# Side-chain substitutions in a minibinder against a YbaK domain-containing protein

The site on this YbaK/aminoacyl-tRNA synthetase-associated domain-containing protein, from unclassified Candidatus Micrarchaeota, posed a mixed chemical problem. Nonpolar residues such as Val60, Leu62, Pro112 and Phe155 shared the surface with charged ones such as Arg80, Lys82 and Glu95, and a binder had to accommodate both. All structures and binding effects reported here were predicted by computation, not measured.

Target sequence: MGEEQFNEIKRVLDSLSVAYEVIEHEAVRTSEEAAAVRGTRLSQGVKAMVIRIKAGGKKVFLVAALPADRRVDLAKLAERLKGELKLARPEEILEVTGCEVGGVPPLGHGLPILFDSSIFAEPEVEFNAGLKTRSIKVSSEGLRKAFESIGAAEFDLASSS

Starting design: RRRRRRRRAGAEEGMIELLKEYGSPEFFAPAIKSDSISTFEPELAQMESDLAKVVLVFLKVLFRLRRRRRRRR

The predicted pose of the binder on its target:
């Protein structure tokens, strides 16, 4: 549970020669808990919000990646997408990502990915890497390369602030 | 194993249905059966830039899932 996703993240970063650090820590459930155990600012965290789109009786999932101190603005996304948008439930998150809440990474799960450019205001970022006890620290430029290599796209996701 | 295969097939079908709602159905329906994202470039160029980004992301995932299925055959 989550280890396949952790290994996939490493494979992507390794293939791009992007340096990263693996941080092991006690289990976390929230971005605030993650920042505390890592000893980092909340703004350095990259959170992964699993979004469910219902259209025509079908469910489709994507990941919205943004700084942990920001809120996702589903209305911005809904202006472009047809269907009902909601945050995915914990059981849906586990099923579609292979990760528990608190362990969902911004990449490595195989879902469509949108990311907010405000991530890159920090020179180094951290995220939960598939497991609630494991994080990756990486340069924000390295993360951008990873997103682009797997077909993720930049999108305005965060609430105005 | 068999439950995961059904779920993956359902996810692919859902993405296809969603993509048909964004594009021109007469263009997207036959083009989705292609092996190439470049087939979609004319339609993507006519979309609003943010929508085109989302459609392209979904297409990339869809074609990745299809390539996995071919390798298993």
């Amino acid at each position: 549970m989550g280890e396949e996703q952790f290994n996939e993240i490493k494979r992507v970063l390794d293939s791009l020669s992007v340096a990263y650090e693996v941080i092991e820590h006690e289990a976390v459930r929230t971005s605030e808990e993650a920042a505390a155990v890592r000893g980092t600012r909340l703004s350095q965290g990259v959170k992964a919000m699993v979004i469910r789109i219902k259209a025509g009786g079908k469910k489709v999932f994507l990941v919205a990646a943004l700084p942990a101190d920001r809120r996702v603005d589903l209305a911005k996304l809904a202006e472009r997408l047809k269907g009902e948008l909601k945050l995915a439930r914990p059981e849906e998150i586990l099923e579609v990502t292979g990760c528990e809440v608190g362990g969902v990474p911004p990449l490595g799960h195989g879902l469509p990915i949108l990311f907010d450019s405000s991530i890159f205001a920090e020179p180094e970022v951290e995220f939960n890497a598939g497991l609630k006890t494991r994080s990756i620290k990486v340069s924000s430029e390295g993360l951008r390369k990873a997103f682009e290599s797997i077909g993720a796209a930049e999108f305005d996701l965060a609430s105005s602030s | 194993r068999r439950r995961r295969r059904r779920r993956r097939a359902g996810a692919e079908e859902g993405m296809i249905e969603l993509l048909k709602e964004y594009g021109s159905p007469e263009f997207f329906a036959p083009a989705i059966k292609s092996d190439s994202i470049s087939t979609f470039e004319p339609e993507l160029a006519q979309m609003e830039s943010d929508l085109a980004k989302v459609v392209l992301v979904f297409l990339k995932v869809l074609f990745r899932l299809r390539r996995r299925r071919r390798r298993r055959r």

The 73-residue binder met the target through helices 1 and 4. Each step modified the running best, and substitutions were carried forward only when predicted binding improved.

## Valine 61 to serine

The first step changed binder valine 61, which rested on target Pro112 from helix 4, to serine. Predicted binding was reduced. Serine still reached Pro112, but binder Val54 lost contact with target Leu114. The smaller, unbranched side chain probably filled the space less well.

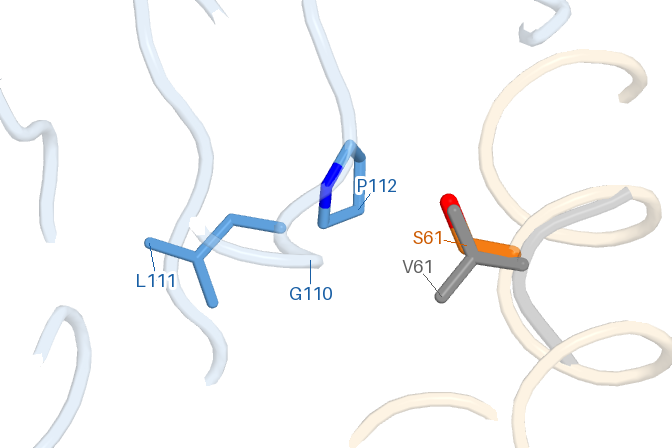
Valine 61 to serine near target Leu111 and Pro112, with the old side chain gray, the new one orange and target residues blue. Dashes in these pictures mark polar contacts in a single prediction; some don't hold up in repeat predictions, and the text doesn't count them.

## Phenylalanine 58 to tyrosine, valine 61 to phenylalanine, arginine 64 to glutamine

In helix 4, binder Phe58 lay against target Val60, Leu62 and Pro112, Val61 touched Pro112, and Arg64 hydrogen-bonded to the Ile150 backbone. Replacing them with tyrosine, phenylalanine and glutamine, respectively, decreased predicted affinity sharply. No reliable complex emerged. Crowding near Pro112 was plausible, but this step could not separate the substitutions.

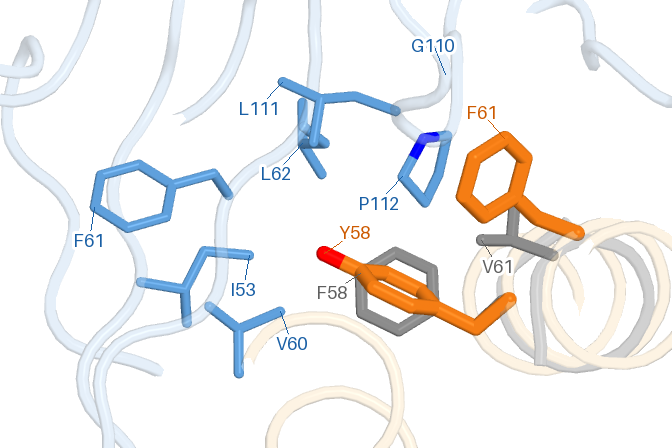
Phenylalanine 58 to tyrosine and valine 61 to phenylalanine, with target Val60, Leu62 and Pro112.

## Glutamate 17 to leucine, aspartate 50 to histidine, leucine 51 to valine

Binder Glu17, against target Lys58, became leucine. Asp50, which touched target Phe155 and formed a salt bridge with Arg80, became histidine, and Leu51, which grazed Arg80, became valine. Predicted binding was reduced, and the binder's placement became uncertain. Loss of the salt bridge was one possible cause.

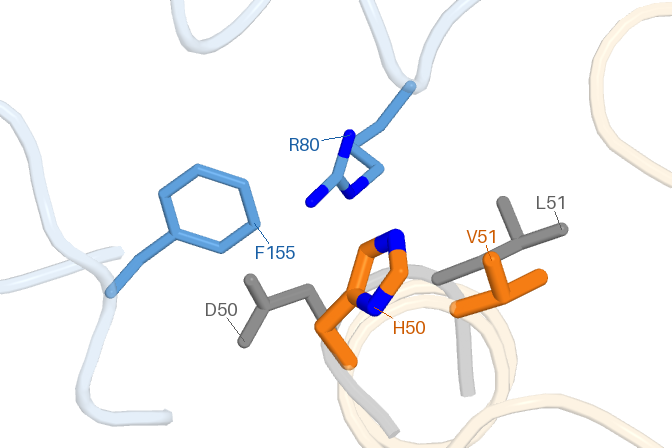
Aspartate 50 to histidine and leucine 51 to valine, overlaid on the earlier pose by target Arg80 and Phe155.

## Phenylalanine 58 to aspartate

Binder phenylalanine 58, whose ring met target Val60, Leu62 and Pro112, was changed to aspartate. Predicted affinity decreased greatly, with no dependable binding geometry. A short carboxylate would probably leave this patch unfilled and shed water without finding a polar partner.

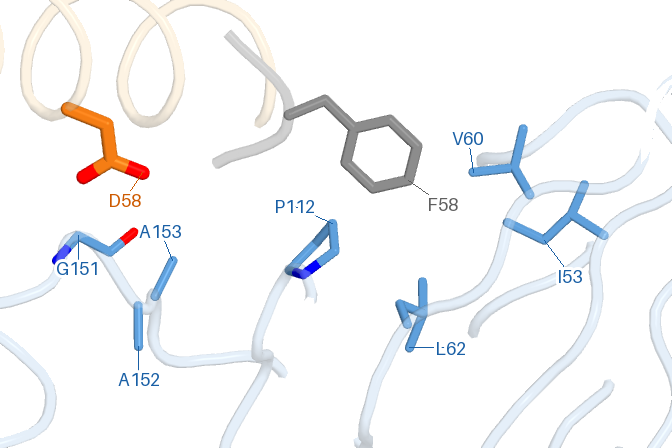
Phenylalanine 58 to aspartate, overlaid on the earlier pose by target Val60, Leu62 and Pro112.

## Phenylalanine 58 to tyrosine

This step made only the change of binder phenylalanine 58 to tyrosine, at the same nonpolar patch. Predicted binding was again strongly reduced and the complex poorly defined. The patch apparently offered neither room nor a partner for a hydroxyl. This substitution alone could have accounted for the earlier loss in the combination that included it.

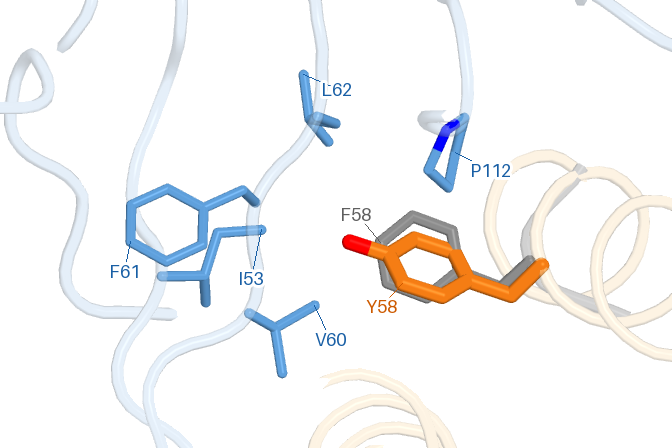
Phenylalanine 58 to tyrosine, with target Ile53, Val60, Leu62 and Pro112.

## Glutamate 48 to arginine, arginine 64 to glutamine

Binder glutamate 48, a loop residue without stable target contact, became arginine, while arginine 64, hydrogen-bonded to the target Ile150 backbone, became glutamine. Predicted affinity decreased, and the binder could not be placed reliably. Glutamine may have been too short to reach Ile150, although the charge reversal could also have contributed.

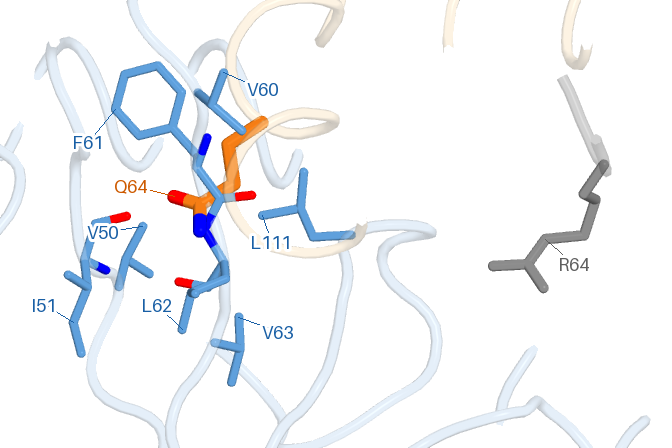
Arginine 64 to glutamine, overlaid on the earlier pose, with target Val60, Leu62 and Leu111.

## Lysine 53 to leucine

Binder lysine 53 in helix 4, hydrogen-bonded to the backbone of target Glu154, was replaced by leucine. A large decrease in predicted affinity followed, leaving the binding mode unresolved. Leucine has no side-chain donor, so loss of that bond was a likely reason.

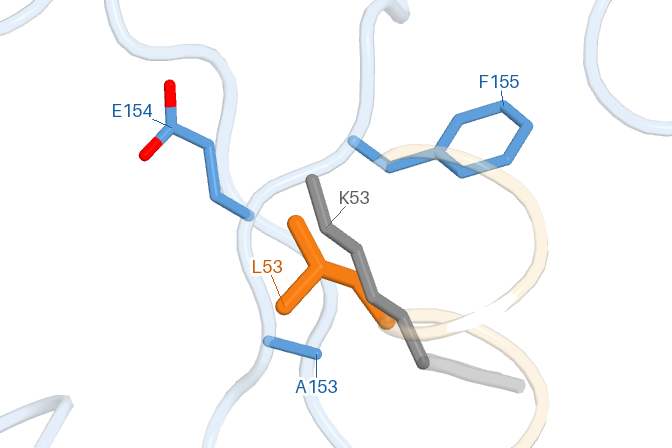
Lysine 53 to leucine, with target Ala153, Glu154 and Phe155.

## Valine 54 to alanine

Binder valine 54, nestled against target Leu81, Leu114 and Phe155, was shortened to alanine. Predicted binding was greatly reduced, and no trustworthy arrangement was found. Removing the branches probably left a gap among these nonpolar side chains.

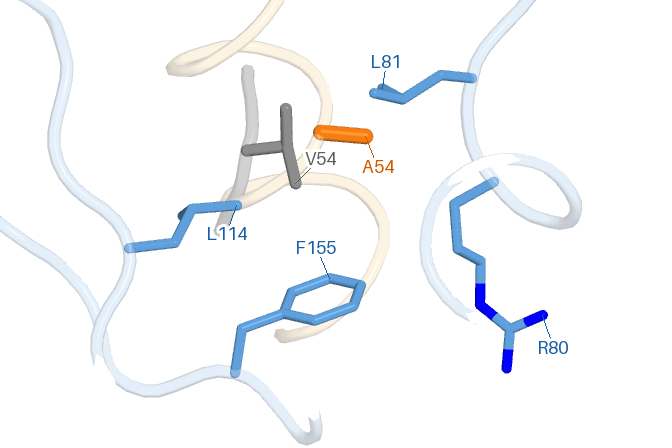
Valine 54 to alanine, overlaid on the earlier pose by target Leu81, Leu114 and Phe155.

## Valine 57 to tyrosine

One helical turn along, binder valine 57, which contacted target Pro112 and Ala153, became tyrosine. Predicted affinity decreased steeply, and the binder's position was uncertain. The helix probably lay too close to the target here to admit a ring.

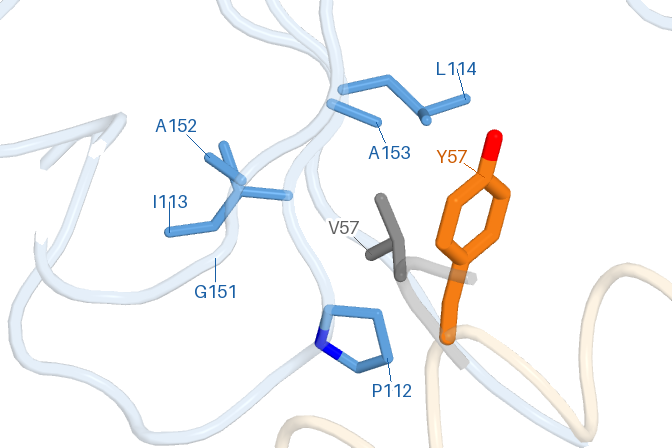
Valine 57 to tyrosine, with target Pro112, Leu114 and Ala153.

## Arginine 7 to leucine, lysine 53 to glutamine

Binder arginine 7 in helix 1, salt-bridged to target Glu95, became leucine, and lysine 53, bonded to the Glu154 backbone, became glutamine. Predicted binding was reduced. Leu7 touched Glu95 without pairing charges, and Gln53 only brushed Ala153, although binder Glu21 gained side-on contact with target Lys82. Either lost polar interaction could have explained the result.

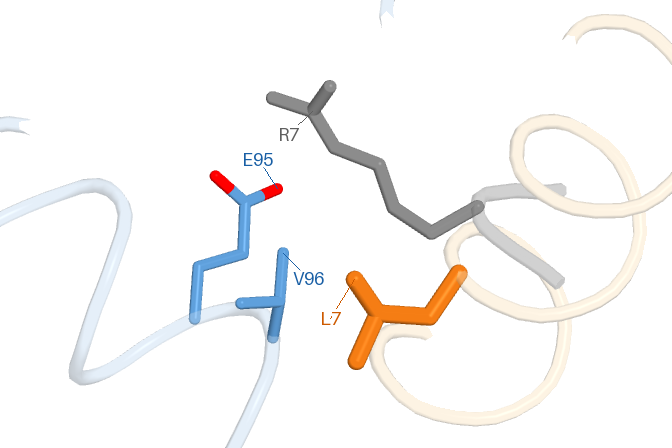
Arginine 7 to leucine, with target Glu95 and Val96.

## Aspartate 50 to asparagine

Binder aspartate 50, beside target Phe155 and paired with Arg80, was changed to asparagine. The predicted affinity decrease was large, with no well-defined complex. Because asparagine keeps the shape but removes the charge, the salt bridge appeared important, consistent with the earlier histidine variant.

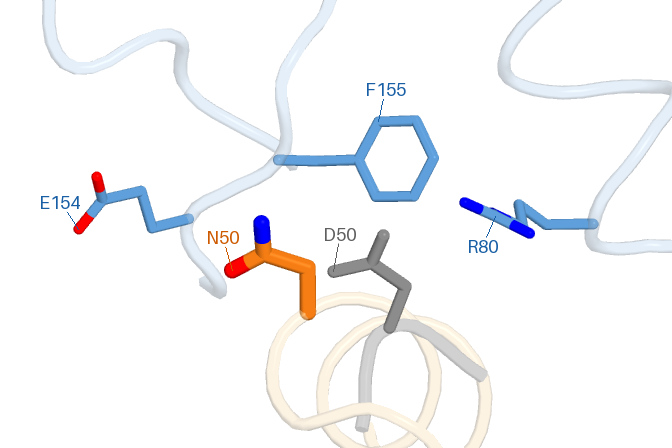
Aspartate 50 to asparagine, with target Arg80, Glu154 and Phe155.

## Methionine 15 to isoleucine, leucine 18 to tyrosine

In helix 1, binder methionine 15, which skimmed target Val60 and Pro112, became isoleucine, and leucine 18, against Ile53 and Val60, became tyrosine. Predicted binding was improved, and both were carried forward. Ile15 remained marginal, whereas Tyr18 kept leucine's contacts, reached target Ala55 and Lys82, and hydrogen-bonded to the Lys82 backbone. Binder Lys53 also gained target Phe155. A ring with a satisfied hydroxyl plausibly suited this spot, though neither substitution was tested alone.

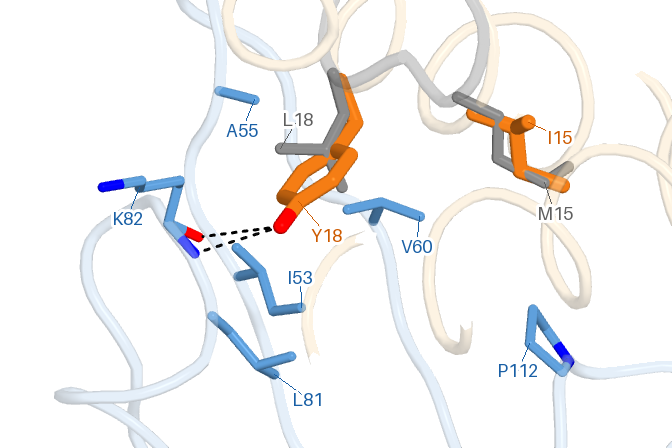
Leucine 18 to tyrosine and methionine 15 to isoleucine, with target Ile53, Val60, Lys82 and Pro112.

## Tyrosine 22 to leucine

Binder tyrosine 22 in helix 1, now touching target Ala55, Lys82 and Gly83, was replaced by leucine. Predicted affinity increased, giving a new running best. Leu22 touched only Lys82, and binder Val54 lost target Leu114, so the contacts did not explain the gain. A smaller neighbour may have better accommodated Tyr18.

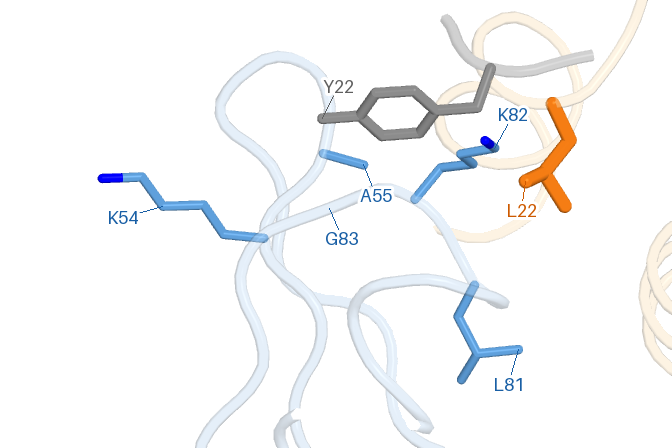
Tyrosine 22 to leucine, with target Ala55, Lys82 and Gly83.

## Leucine 51 to glutamate

Binder leucine 51 in helix 4, only lightly in contact with target Arg80, became glutamate. Predicted binding was much reduced, and the complex could not be modelled reliably. So faint a contact did not explain this; leucine may instead have supported the binder's own fold.

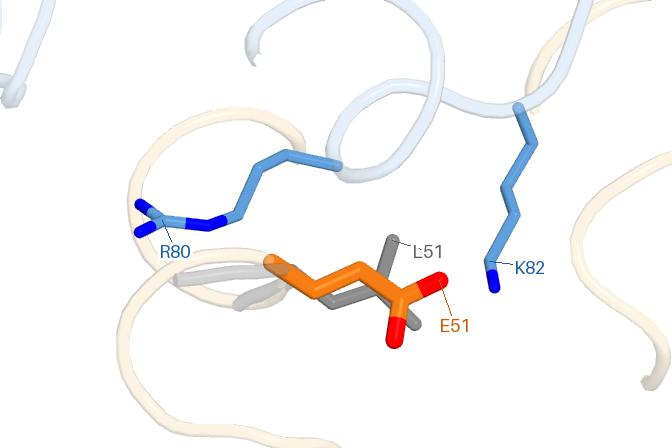
Leucine 51 to glutamate, overlaid on the earlier pose by target Arg80 and Lys82.

## Alanine 11 to leucine, glutamate 21 to valine, valine 61 to threonine

Binder Ala11, without lasting target contact, became leucine. Glu21, which touched target Ala55 and hydrogen-bonded to the Gly56 backbone, became valine, and Val61, on Pro112, became threonine. Predicted affinity increased, and all three entered the running best.

Leu11 reached target Val96 and Leu111. Val21 met Ala55 and Lys82, with a backbone hydrogen bond to the latter, and Thr61 touched Leu111 and Pro112. Binder Arg4 and Arg8 also engaged target Glu4, and Arg7 reached Val96. Broader nonpolar coverage probably helped, though credit could not be divided. Unlike serine, threonine preserved valine's branched shape.

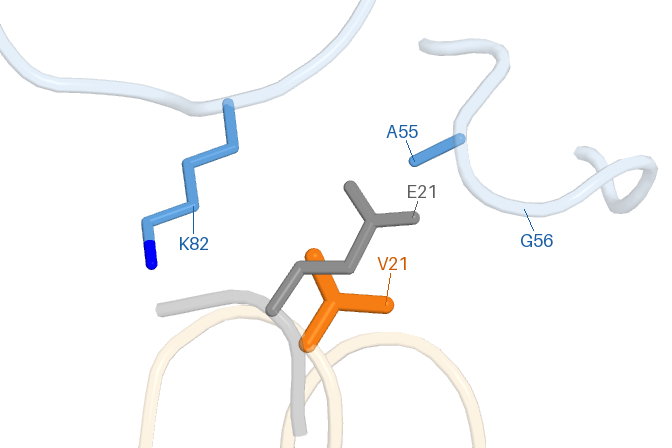
Glutamate 21 to valine, with target Ala55, Gly56 and Lys82.

## Leucine 11 to glutamate, tyrosine 18 to phenylalanine, leucine 22 to arginine

Binder Leu11, on target Val96 and Leu111, became glutamate. Tyr18, spanning Ile53, Ala55, Val60 and Lys82, became phenylalanine, and Leu22, against Lys82, became arginine. Predicted binding was reduced.

Glu11 scarcely reached Val96, and Phe18 kept only Ile53 and Val60, losing the backbone hydrogen bond. Binder Arg8 lost its salt bridge, and Val21 its side-on contact with Lys82. Arg22 bonded to the target backbone at Lys54 and Leu81, but the gains apparently did not offset the losses.

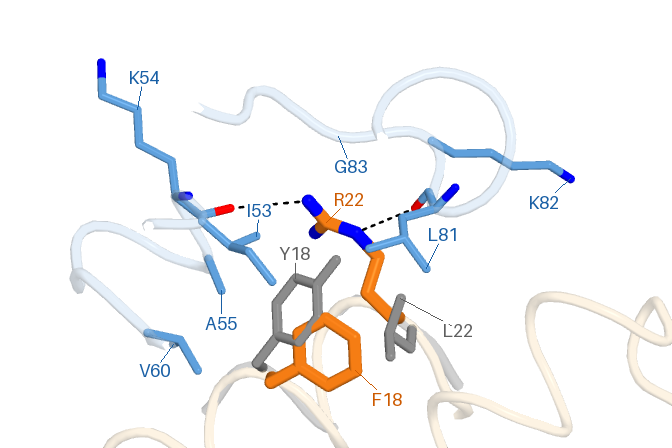
Tyrosine 18 to phenylalanine and leucine 22 to arginine, with target Ile53, Lys54, Val60, Leu81 and Lys82.

## Arginine 4 to glutamate

Binder arginine 4 in helix 1, salt-bridged to the target's Glu4, became glutamate. Predicted affinity increased, and the substitution was kept. The new side chain hydrogen-bonded to target Gln5 but sat near the like charge of target Glu4, and binder Arg64 similarly approached target Arg11. Binder Arg7 gained target Thr97, and Leu11 gained Gly110. Charge pairing did not explain the result; the helix may have settled into a better position.

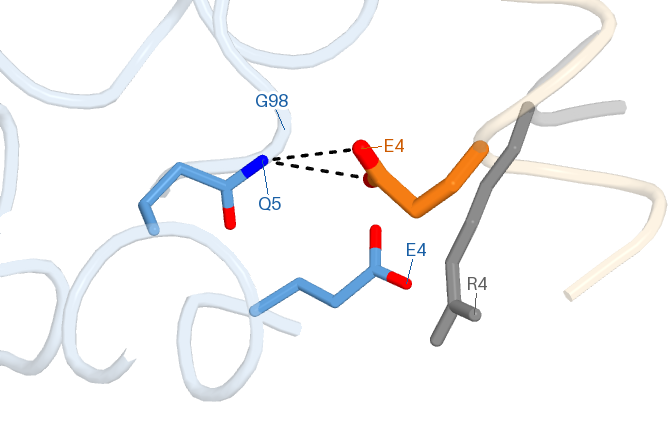
Arginine 4 to glutamate, with target Glu4, Gln5 and Gly98.

## Lysine 60 to leucine

Binder lysine 60 in helix 4, lying against target Gly151, was changed to leucine. Predicted binding was severely reduced, with no dependable placement. That contact offered little explanation, although a flexible, charged side chain may have suited this target loop better.

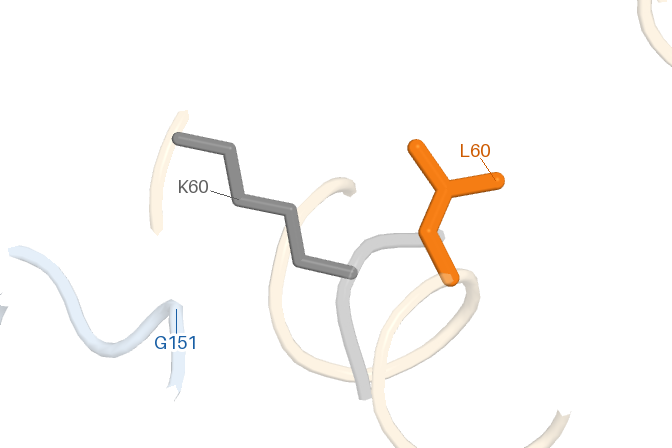
Lysine 60 to leucine, overlaid on the earlier pose by target Gly151.

## The best design and what the target favored

The best design carried Glu4, Leu11, Ile15, Tyr18, Val21, Leu22 and Thr61. Its predicted binding was greatly improved over the start, and its interface was modelled with confidence.

Final design: RRRERRRRAGLEEGIIEYLKVLGSPEFFAPAIKSDSISTFEPELAQMESDLAKVVLVFLKTLFRLRRRRRRRR

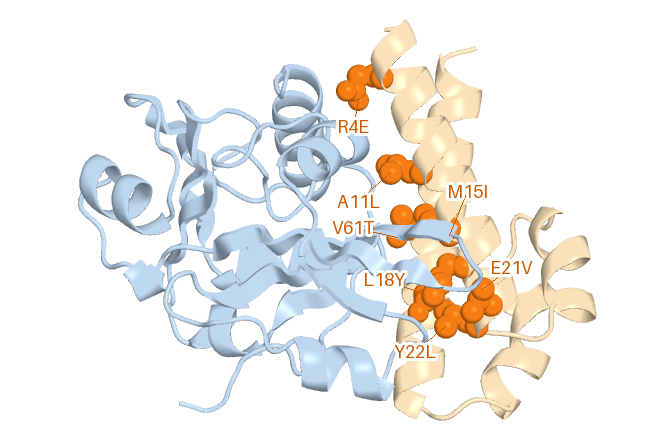
The final complex, with the target pale blue, the binder pale orange and side chains differing from the start as orange spheres.

On binder helix 4, the predictions favored closely fitted side chains: phenylalanine at 58 against target Val60, Leu62 and Pro112, valine at 54 and 57, and a small branched residue at 61. Around these, they favored an acid at 50 for target Arg80, lysine at 53 for the Glu154 backbone, Leu51 and Lys60.

On helix 1, they favored leucine at 22 and glutamate at 4. With evidence only from combined substitutions, they also favored arginine at 7 near target Glu95, leucine at 11 against Val96 and Leu111, and tyrosine at 18 bonded to the Lys82 backbone.

The predictions argued against polar groups at 58, shrinking 54 or 61, a bulky ring at 57, an acid at 51, and removing the charges at 50, 53 or 60.